Designing a minibinder for a Litoreibacter AraC-family regulator

The target is an AraC-family transcriptional regulator from Litoreibacter, or possibly one domain of it. The site is a largely helical surface that mixes hydrophobic, polar and charged side chains and includes an adjoining loop.

Target sequence: MPETPPVLSRTTSDGVLRFECREEAPASVAPQKSAHFSFIISAQDDPIRLIADRDGHTERFTLSPDDIAVAVAGGLTGWQWLDPAKVMIVHVNPAMMKRFVQTELKIVPDAPNHFAKTFLFQDDDVKALIAQMGQTLTAAEVGAEVMFEALARMFLVLMFKRYGRLQRTEVAFDHSFGADQYGRVVDYIEAHLDKKISPAQLAEELGMSEAAFSRKFKARVGETPMRFVAQVRLEAASRLLGQGVLSLAQIAARCGFADQAHMSRSFKQQLGVSPSQFRKARLDT

Starting minibinder: SEVLDEYKIKLVELAFSFYVRLRKSKDPEEREKLRKALRNALKSIQLYMRVFGGNPDFDIDIEKIVS

This is the structural model for those sequences.
Amino acid sequence: MPETPPVLSRTTSDGVLRFECREEAPASVAPQKSAHFSFIISAQDDPIRLIADRDGHTERFTLSPDDIAVAVAGGLTGWQWLDPAKVMIVHVNPAMMKRFVQTELKIVPDAPNHFAKTFLFQDDDVKALIAQMGQTLTAAEVGAEVMFEALARMFLVLMFKRYGRLQRTEVAFDHSFGADQYGRVVDYIEAHLDKKISPAQLAEELGMSEAAFSRKFKARVGETPMRFVAQVRLEAASRLLGQGVLSLAQIAARCGFADQAHMSRSFKQQLGVSPSQFRKARLDT
Amino acid sequence: SEVLDEYKIKLVELAFSFYVRLRKSKDPEEREKLRKALRNALKSIQLYMRVFGGNPDFDIDIEKIVS
């Protein structure tokens, strides 16, 4: 993980995507496991030389202007910049991306790790989106957040459509877990974030048994109810951090984390940054 | 999708706002910032239309509009 601050950074309000513009000195980054994907493009004319360490296997790469490098979520990844390098990086949490797809596009995603064996790929549209995120942050301040959010959403949809296999499940409304029931679960969780939430309470909200709820929910959403609650809490905390009003301890309590340290571990594990770093990236650097 | 259409509309509204402000501004520094913002918004709209809007040949004469 780089220790120098980025030149520019911005996150989406829900925390699902983080953009960075970085100027790197030659250095090694020890391999680390992360819950997010990182997509890296060159912000310079000269090729960028690097060594990647992926699950103990090292290999030399050259990042050309047409290339996109990827560090996969859940993999143990380290790399070393062999020369000074200017890059743009997009970090995406795949579990939060999946929730975005389910909520915004209303489909059940089948999102296998398309990039498990790939370190470099080419896609002019993906590059253009990343580059436009960077240009939005250097342009006029008015509207920059709206522009960035739109570009980030376009990026997520494009990545899902091109690099995630889509499996759509049609759900019979009479006897199935549908979009309305999903919405009621989300609303319930958001209304009770600061309190203990159990699968039994969610099932009761929908008028079904806990066993039926847990089975249908996992089939529809692809996550257990309690993992989903954790994701909603993280997204709520991200939004409160961006408002700049509450202390970290107040946000942790309000979103149902055990304490500030628990929230901080969840942020670093899932989003790759501390709550303080997240707030700085939201409130502009 | 309906979500993407919403973001397209927001991009168009921003582009229009930047365009109007650019035509009214007399401050060279503000004008250059607005040109960059307008160019980026128009590039984003063009990308949207080519990739998501079903028109891979969609083209905006961006440099004419920002001039």

All structures and outcomes here come from computation; no affinity is measured. Each trial makes replacements in the incumbent, the best design so far. The binder has 67 residues, so every residue numbered above 100 belongs to the target.

1. Q: What do Val3His, Arg21Phe and Phe52Ile do together? On binder helix 1, Val3 rests against target Glu104 and Arg21 grazes Val142. On helix 2, Phe52 lies against Met154, Val157 and Leu158.

A: The variant comes out far behind in the prediction, and the starting design stays. No reliable bound arrangement emerges, so contacts cannot show which replacement is responsible.

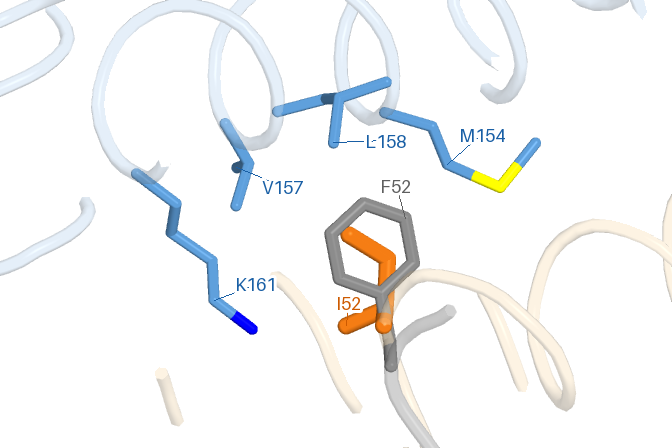
Phe52Ile, with the old side chain gray, the new one orange, and target Met154, Val157, Leu158 and Lys161 blue. Each close-up shows one of several predicted models, with close polar atoms joined by dashes; the description keeps to bonds found in a majority of the models.

2. Q: What follows from Lys36Arg on helix 2, where the lysine just reaches target Ala139?

A: This design is expected to be a stronger binder and becomes the incumbent. Arg36 has no lasting partner, but binder Phe18 now meets Val142 and Asn40 gains a backbone hydrogen bond with Gln132. The benefit may be indirect.

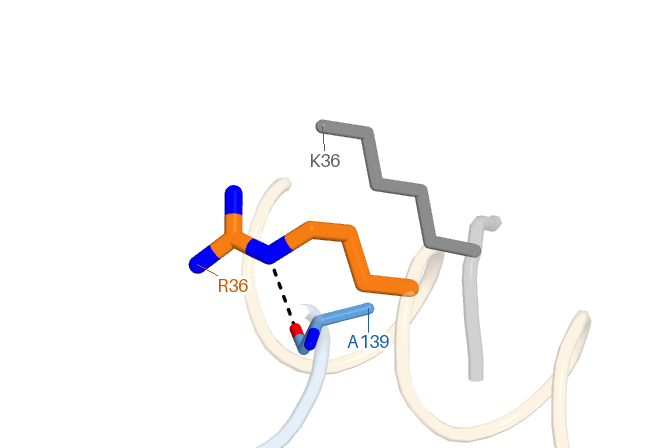
Lys36Arg near target Ala139.

3. Q: How do Asn40Met, Leu47Ile and Phe52Ile fare on helix 2? Asn40 has its backbone bond with target Gln132 and touches Met147, Leu47 contacts Ala128, Leu129 and Met154, and Phe52 covers Met154, Val157 and Leu158.

A: They come out far behind in the prediction and are dropped. Met40 lies against Gln135, Thr136 and Met147 without the hydrogen bond. Ile47 keeps only Leu129, and Ile52 only Val157. Thinner hydrophobic packing and the lost bond may both contribute.

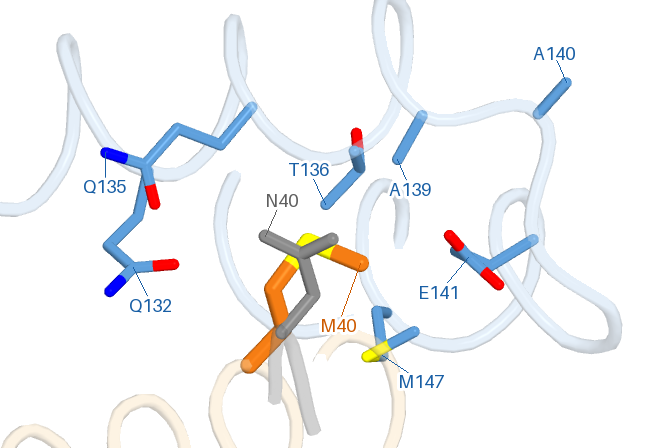
Asn40Met among target residues including Gln132, Gln135, Thr136 and Met147.

4. Q: What about Val51Ile on helix 2, where the valine touches target Asp125 and Leu158?

A: A much stronger binder is expected, and Ile51 is carried forward. It keeps both neighbours and adds Leu129, while binder Leu47 reaches Gln132 and Asn40 loses its backbone bond. The extra carbon probably fills a hydrophobic gap between the target's leucines.

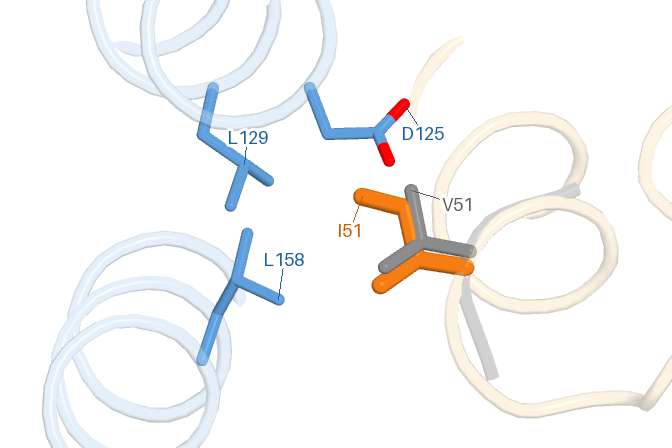
Val51Ile with target Asp125, Leu129 and Leu158.

5. Q: What happens with Glu2Lys, Leu14Thr and Ala41Gly? Glu2, in a loop, brushes target Lys106. Leu14 on helix 1 contacts Gly143, Val146 and Met147, and Ala41 on helix 2 grazes Met147.

A: The combination comes out behind in the prediction and is set aside. Lys2 has no steady partner, Thr14 loses Val146, and Gly41 still only grazes Met147. Binder Phe18 and Ala37 gain loop contacts, but Tyr7 leaves Ala150 and Asn40 leaves Met147. Reduced hydrophobic packing is a plausible cause, and glycine may also loosen the helix.

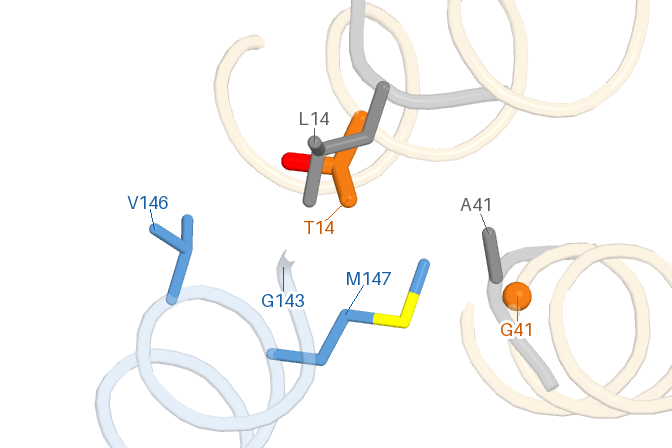
Leu14Thr and Ala41Gly with target Gly143, Val146 and Met147.

6. Q: What is the effect of Phe18Tyr, Arg36Lys and Asn40Ser? Phe18 on helix 1 touches target Val142. In this incumbent, Arg36 forms a salt bridge with Glu141, while Asn40 hydrogen-bonds to Gln132 and touches Met147.

A: The prediction is about level, so the incumbent stays. Tyr18 bonds to the Val142 backbone and meets Met147, Lys36 rests on Ala139, and Ser40 bonds to Gln132 and Thr136. The new hydrogen bonds may offset the lost salt bridge.

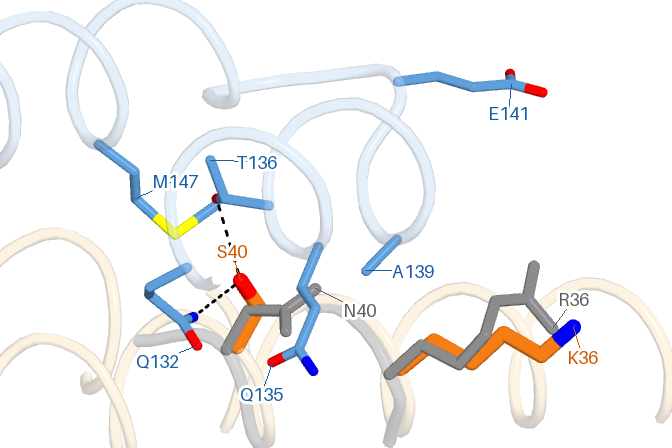
Asn40Ser and Arg36Lys with target residues including Gln132, Thr136, Ala139 and Glu141.

7. Q: How does Lys33Gln fare on helix 2, where the lysine skims target Glu141?

A: Expected binding is essentially unchanged, and the replacement is not kept. Gln33 makes no lasting contact, suggesting that this peripheral position contributes little.

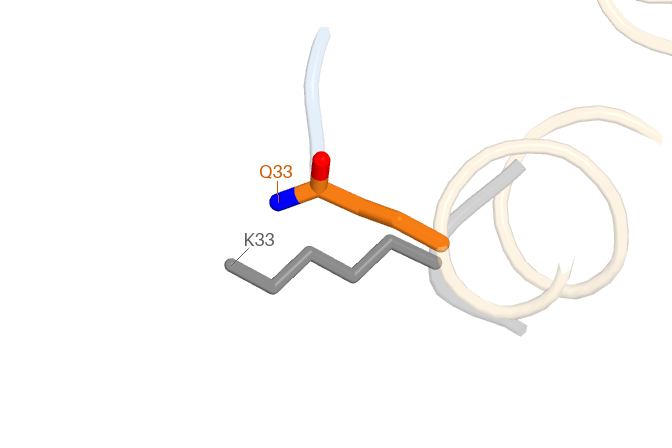
Lys33Gln, with no target residue near enough to draw.

8. Q: What does Phe52Trp do, given that the phenylalanine sits against target Met154, Val157 and Leu158?

A: The result is expected to be a weaker binder, so Phe52 remains. Trp52 keeps Met154 and Leu158 but loses Val157, although binder Ala37 and Asn40 gain contacts. The larger ring system probably fits this hydrophobic patch less closely.

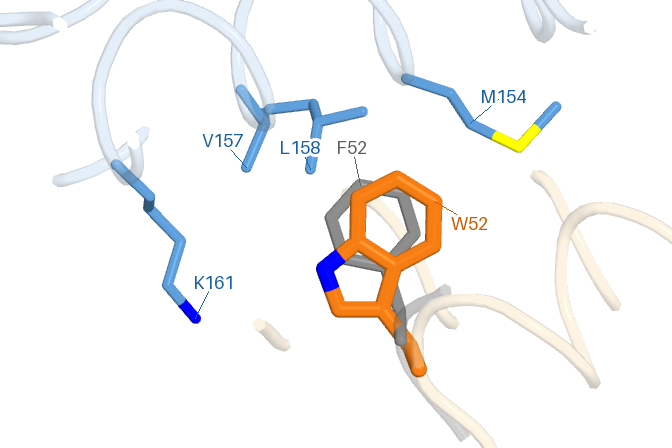
Phe52Trp beside target Met154, Val157, Leu158 and Lys161.

9. Q: What comes of Lys43Arg, Ile51Met and Phe52Ser on helix 2? Lys43 leans on target Gln132, Ile51 on Asp125, Leu129 and Leu158, and Phe52 on Met154, Val157 and Leu158.

A: In the prediction this variant falls far behind, and it is discarded. It cannot be placed confidently on the target, so its contacts offer no explanation. A small, polar serine would plausibly leave the hydrophobic patch uncovered, but its effect is not isolated.

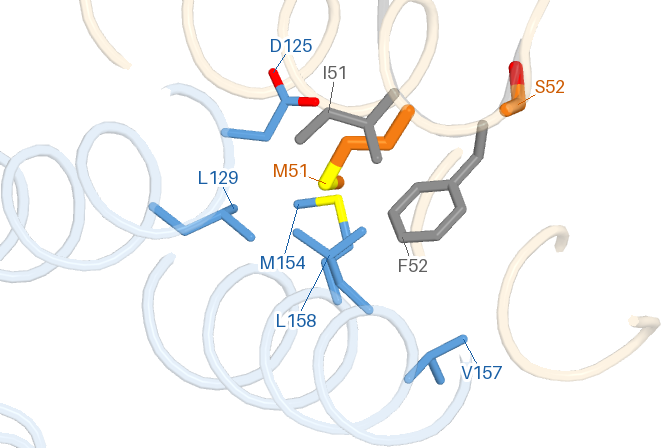
Ile51Met and Phe52Ser with target Asp125, Leu129, Met154, Val157 and Leu158.

10. Q: How do Tyr7Phe, Leu11Phe and Lys43Phe fare? On helix 1, Tyr7 contacts target Glu149, Ala150 and Arg153, and Leu11 contacts Met147 and Ala150. Lys43 touches Gln132.

A: A much weaker binder is expected, and the incumbent holds. Phe7 lies against Arg153 and Met154, Phe11 adds Leu151 and Met154, and Phe43 keeps Gln132. Binder Val3 loses Glu104. Extra bulk at position 11 may shift helix 1, though the contacts do not clearly explain so large a drop.

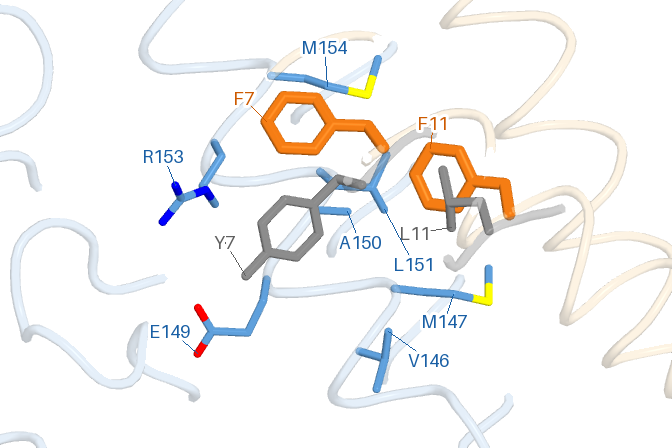
Leu11Phe and Tyr7Phe with target residues including Met147, Ala150, Leu151, Arg153 and Met154.

11. Q: What follows from Leu14Gly, where the leucine meets target Gly143, Val146 and Met147?

A: It comes out behind in the prediction, so Leu14 stays. Gly14 holds none of those contacts. As with threonine earlier, the smaller residue probably supplies too little hydrophobic surface.

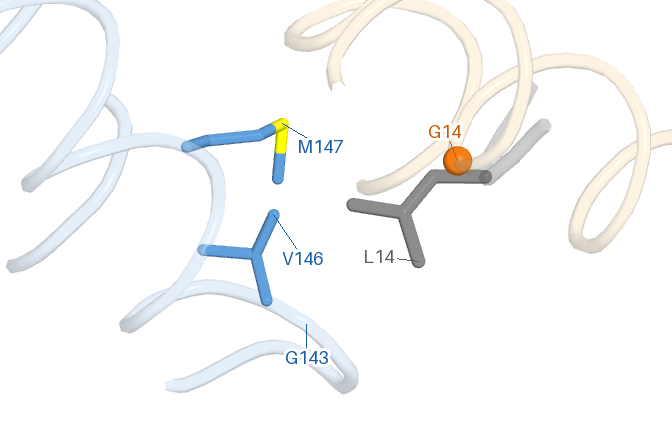
Leu14Gly opposite target Gly143, Val146 and Met147.

12. Q: What happens with Glu6Arg, Tyr7Asp and Ser44Ile? On helix 1, Glu6 has no steady partner and Tyr7 touches target Glu149, Ala150 and Arg153. Ser44 on helix 2 lightly brushes Gln132, Thr136, Leu151 and Met154.

A: The design comes out ahead in the prediction, and all three are carried forward. Arg6 forms a salt bridge with Glu104, and Asp7 forms one with Arg153 while keeping Ala150. Ile44 settles against Gln132, Met147 and Leu151. Binder Lys10 now sits near the like-charged Arg153, and Leu47 loses Leu129. Charge pairing and fuller packing probably outweigh these costs, but no single replacement can be credited.

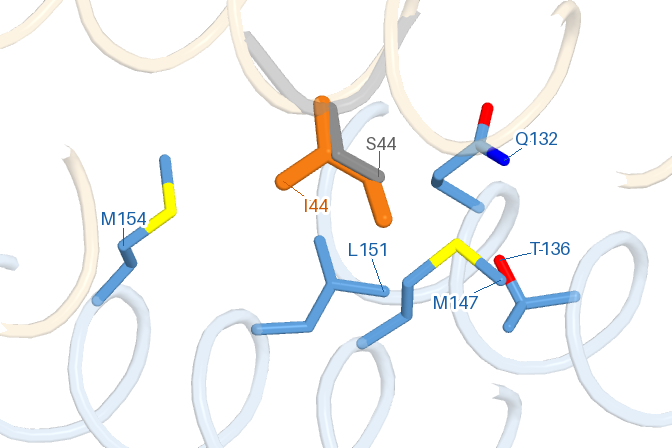
Ser44Ile among target Gln132, Thr136, Met147, Leu151 and Met154.

13. Q: What does Lys43Phe do alone, where the lysine rests on target Gln132?

A: It comes out roughly even in the prediction and is not adopted. Phe43 also rests on Gln132, suggesting that a ring and lysine's carbon chain serve similarly here.

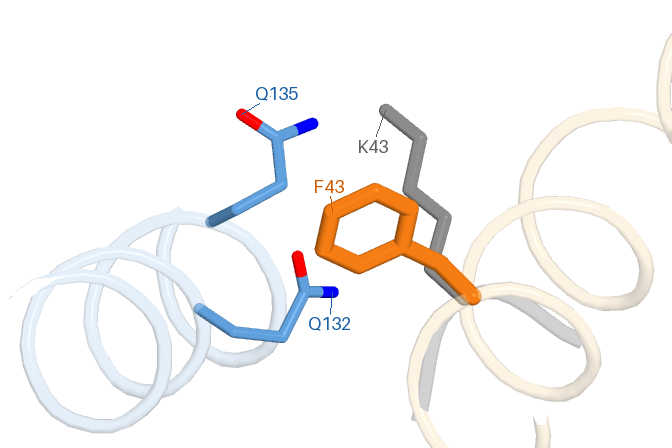
Lys43Phe beside target Gln132 and Gln135.

14. Q: What about Arg36Lys alone, where the arginine pairs with target Glu141?

A: Predicted binding is about the same, and Arg36 is retained. Lys36 gives up the salt bridge and only grazes Ala139. That bridge appears dispensable, and arginine's earlier advantage may depend on the surrounding design.

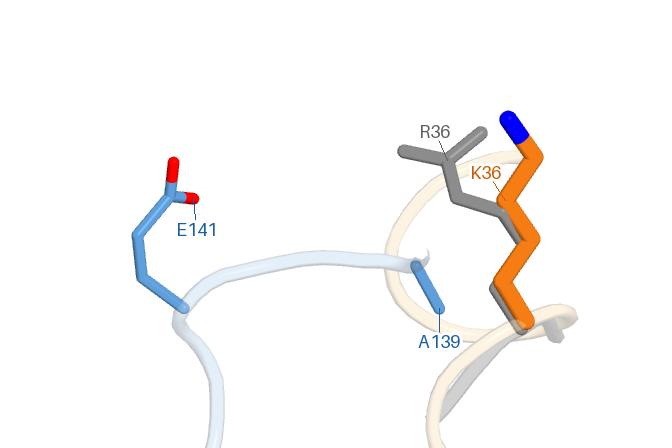
Arg36Lys with target Ala139 and Glu141.

15. Q: How do Leu4Asp, Arg6Asn and Arg21Trp fare on helix 1? Leu4 contacts target Arg153, Met154 and Val157, Arg6 pairs with Glu104, and Arg21 skims Val142.

A: This variant is expected to be a weaker binder and is dropped. Asp4 and Asn6 make no lasting contacts, while Trp21 still only skims Val142. Losing the leucine's packing, the salt bridge or both is the likely cause.

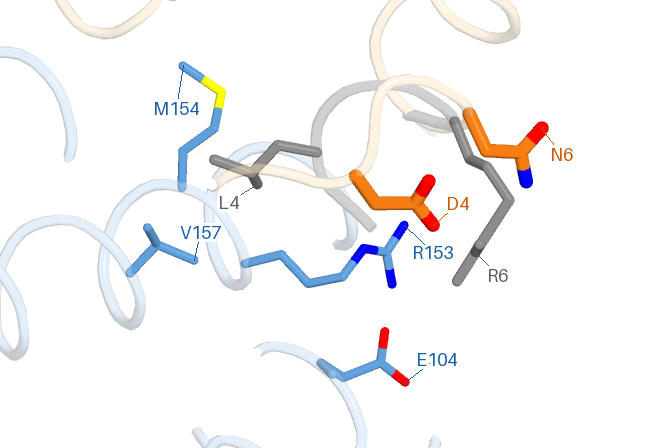
Leu4Asp and Arg6Asn with target Glu104, Arg153, Met154 and Val157.

The best design overall comes from trial 12. It carries Glu6Arg, Tyr7Asp, Lys36Arg, Ser44Ile and Val51Ile, and comes out far ahead of the start in the prediction, with a confidently modelled interface.

Final sequence: SEVLDRDKIKLVELAFSFYVRLRKSKDPEEREKLRRALRNALKIIQLYMRIFGGNPDFDIDIEKIVS

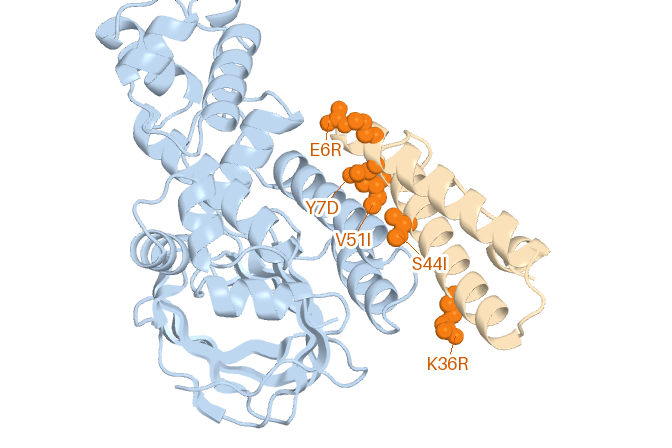
The final complex, with the target pale blue, the binder pale orange and side chains that differ from the start as orange spheres.

The predictions favor a closely fitted hydrophobic face spanning two binder helices. Leu4, Leu11 and Leu14 on helix 1 join Ile44, Tyr48, Ile51 and Phe52 on helix 2 to cover the target's nonpolar residues from Val146 to Leu158, while Leu47 meets Ala128 and Gln132. Single replacements give the clearest support to isoleucine over valine at 51, phenylalanine over tryptophan at 52, and leucine over glycine at 14.

Around that face, the favored design pairs Arg6 with target Glu104 and Asp7 with Arg153, and Asn40 hydrogen-bonds to Gln132, though none of these is tested alone. Binder positions 33 and 43, and 36 in the final design, tolerate the single replacements tried. The predictions argue against stripping the side chain at 14 or enlarging it at 52. Less certainly, since the evidence comes from combined replacements, they also disfavor a charge at 4, extra bulk at 11, and smaller or polar residues at 52.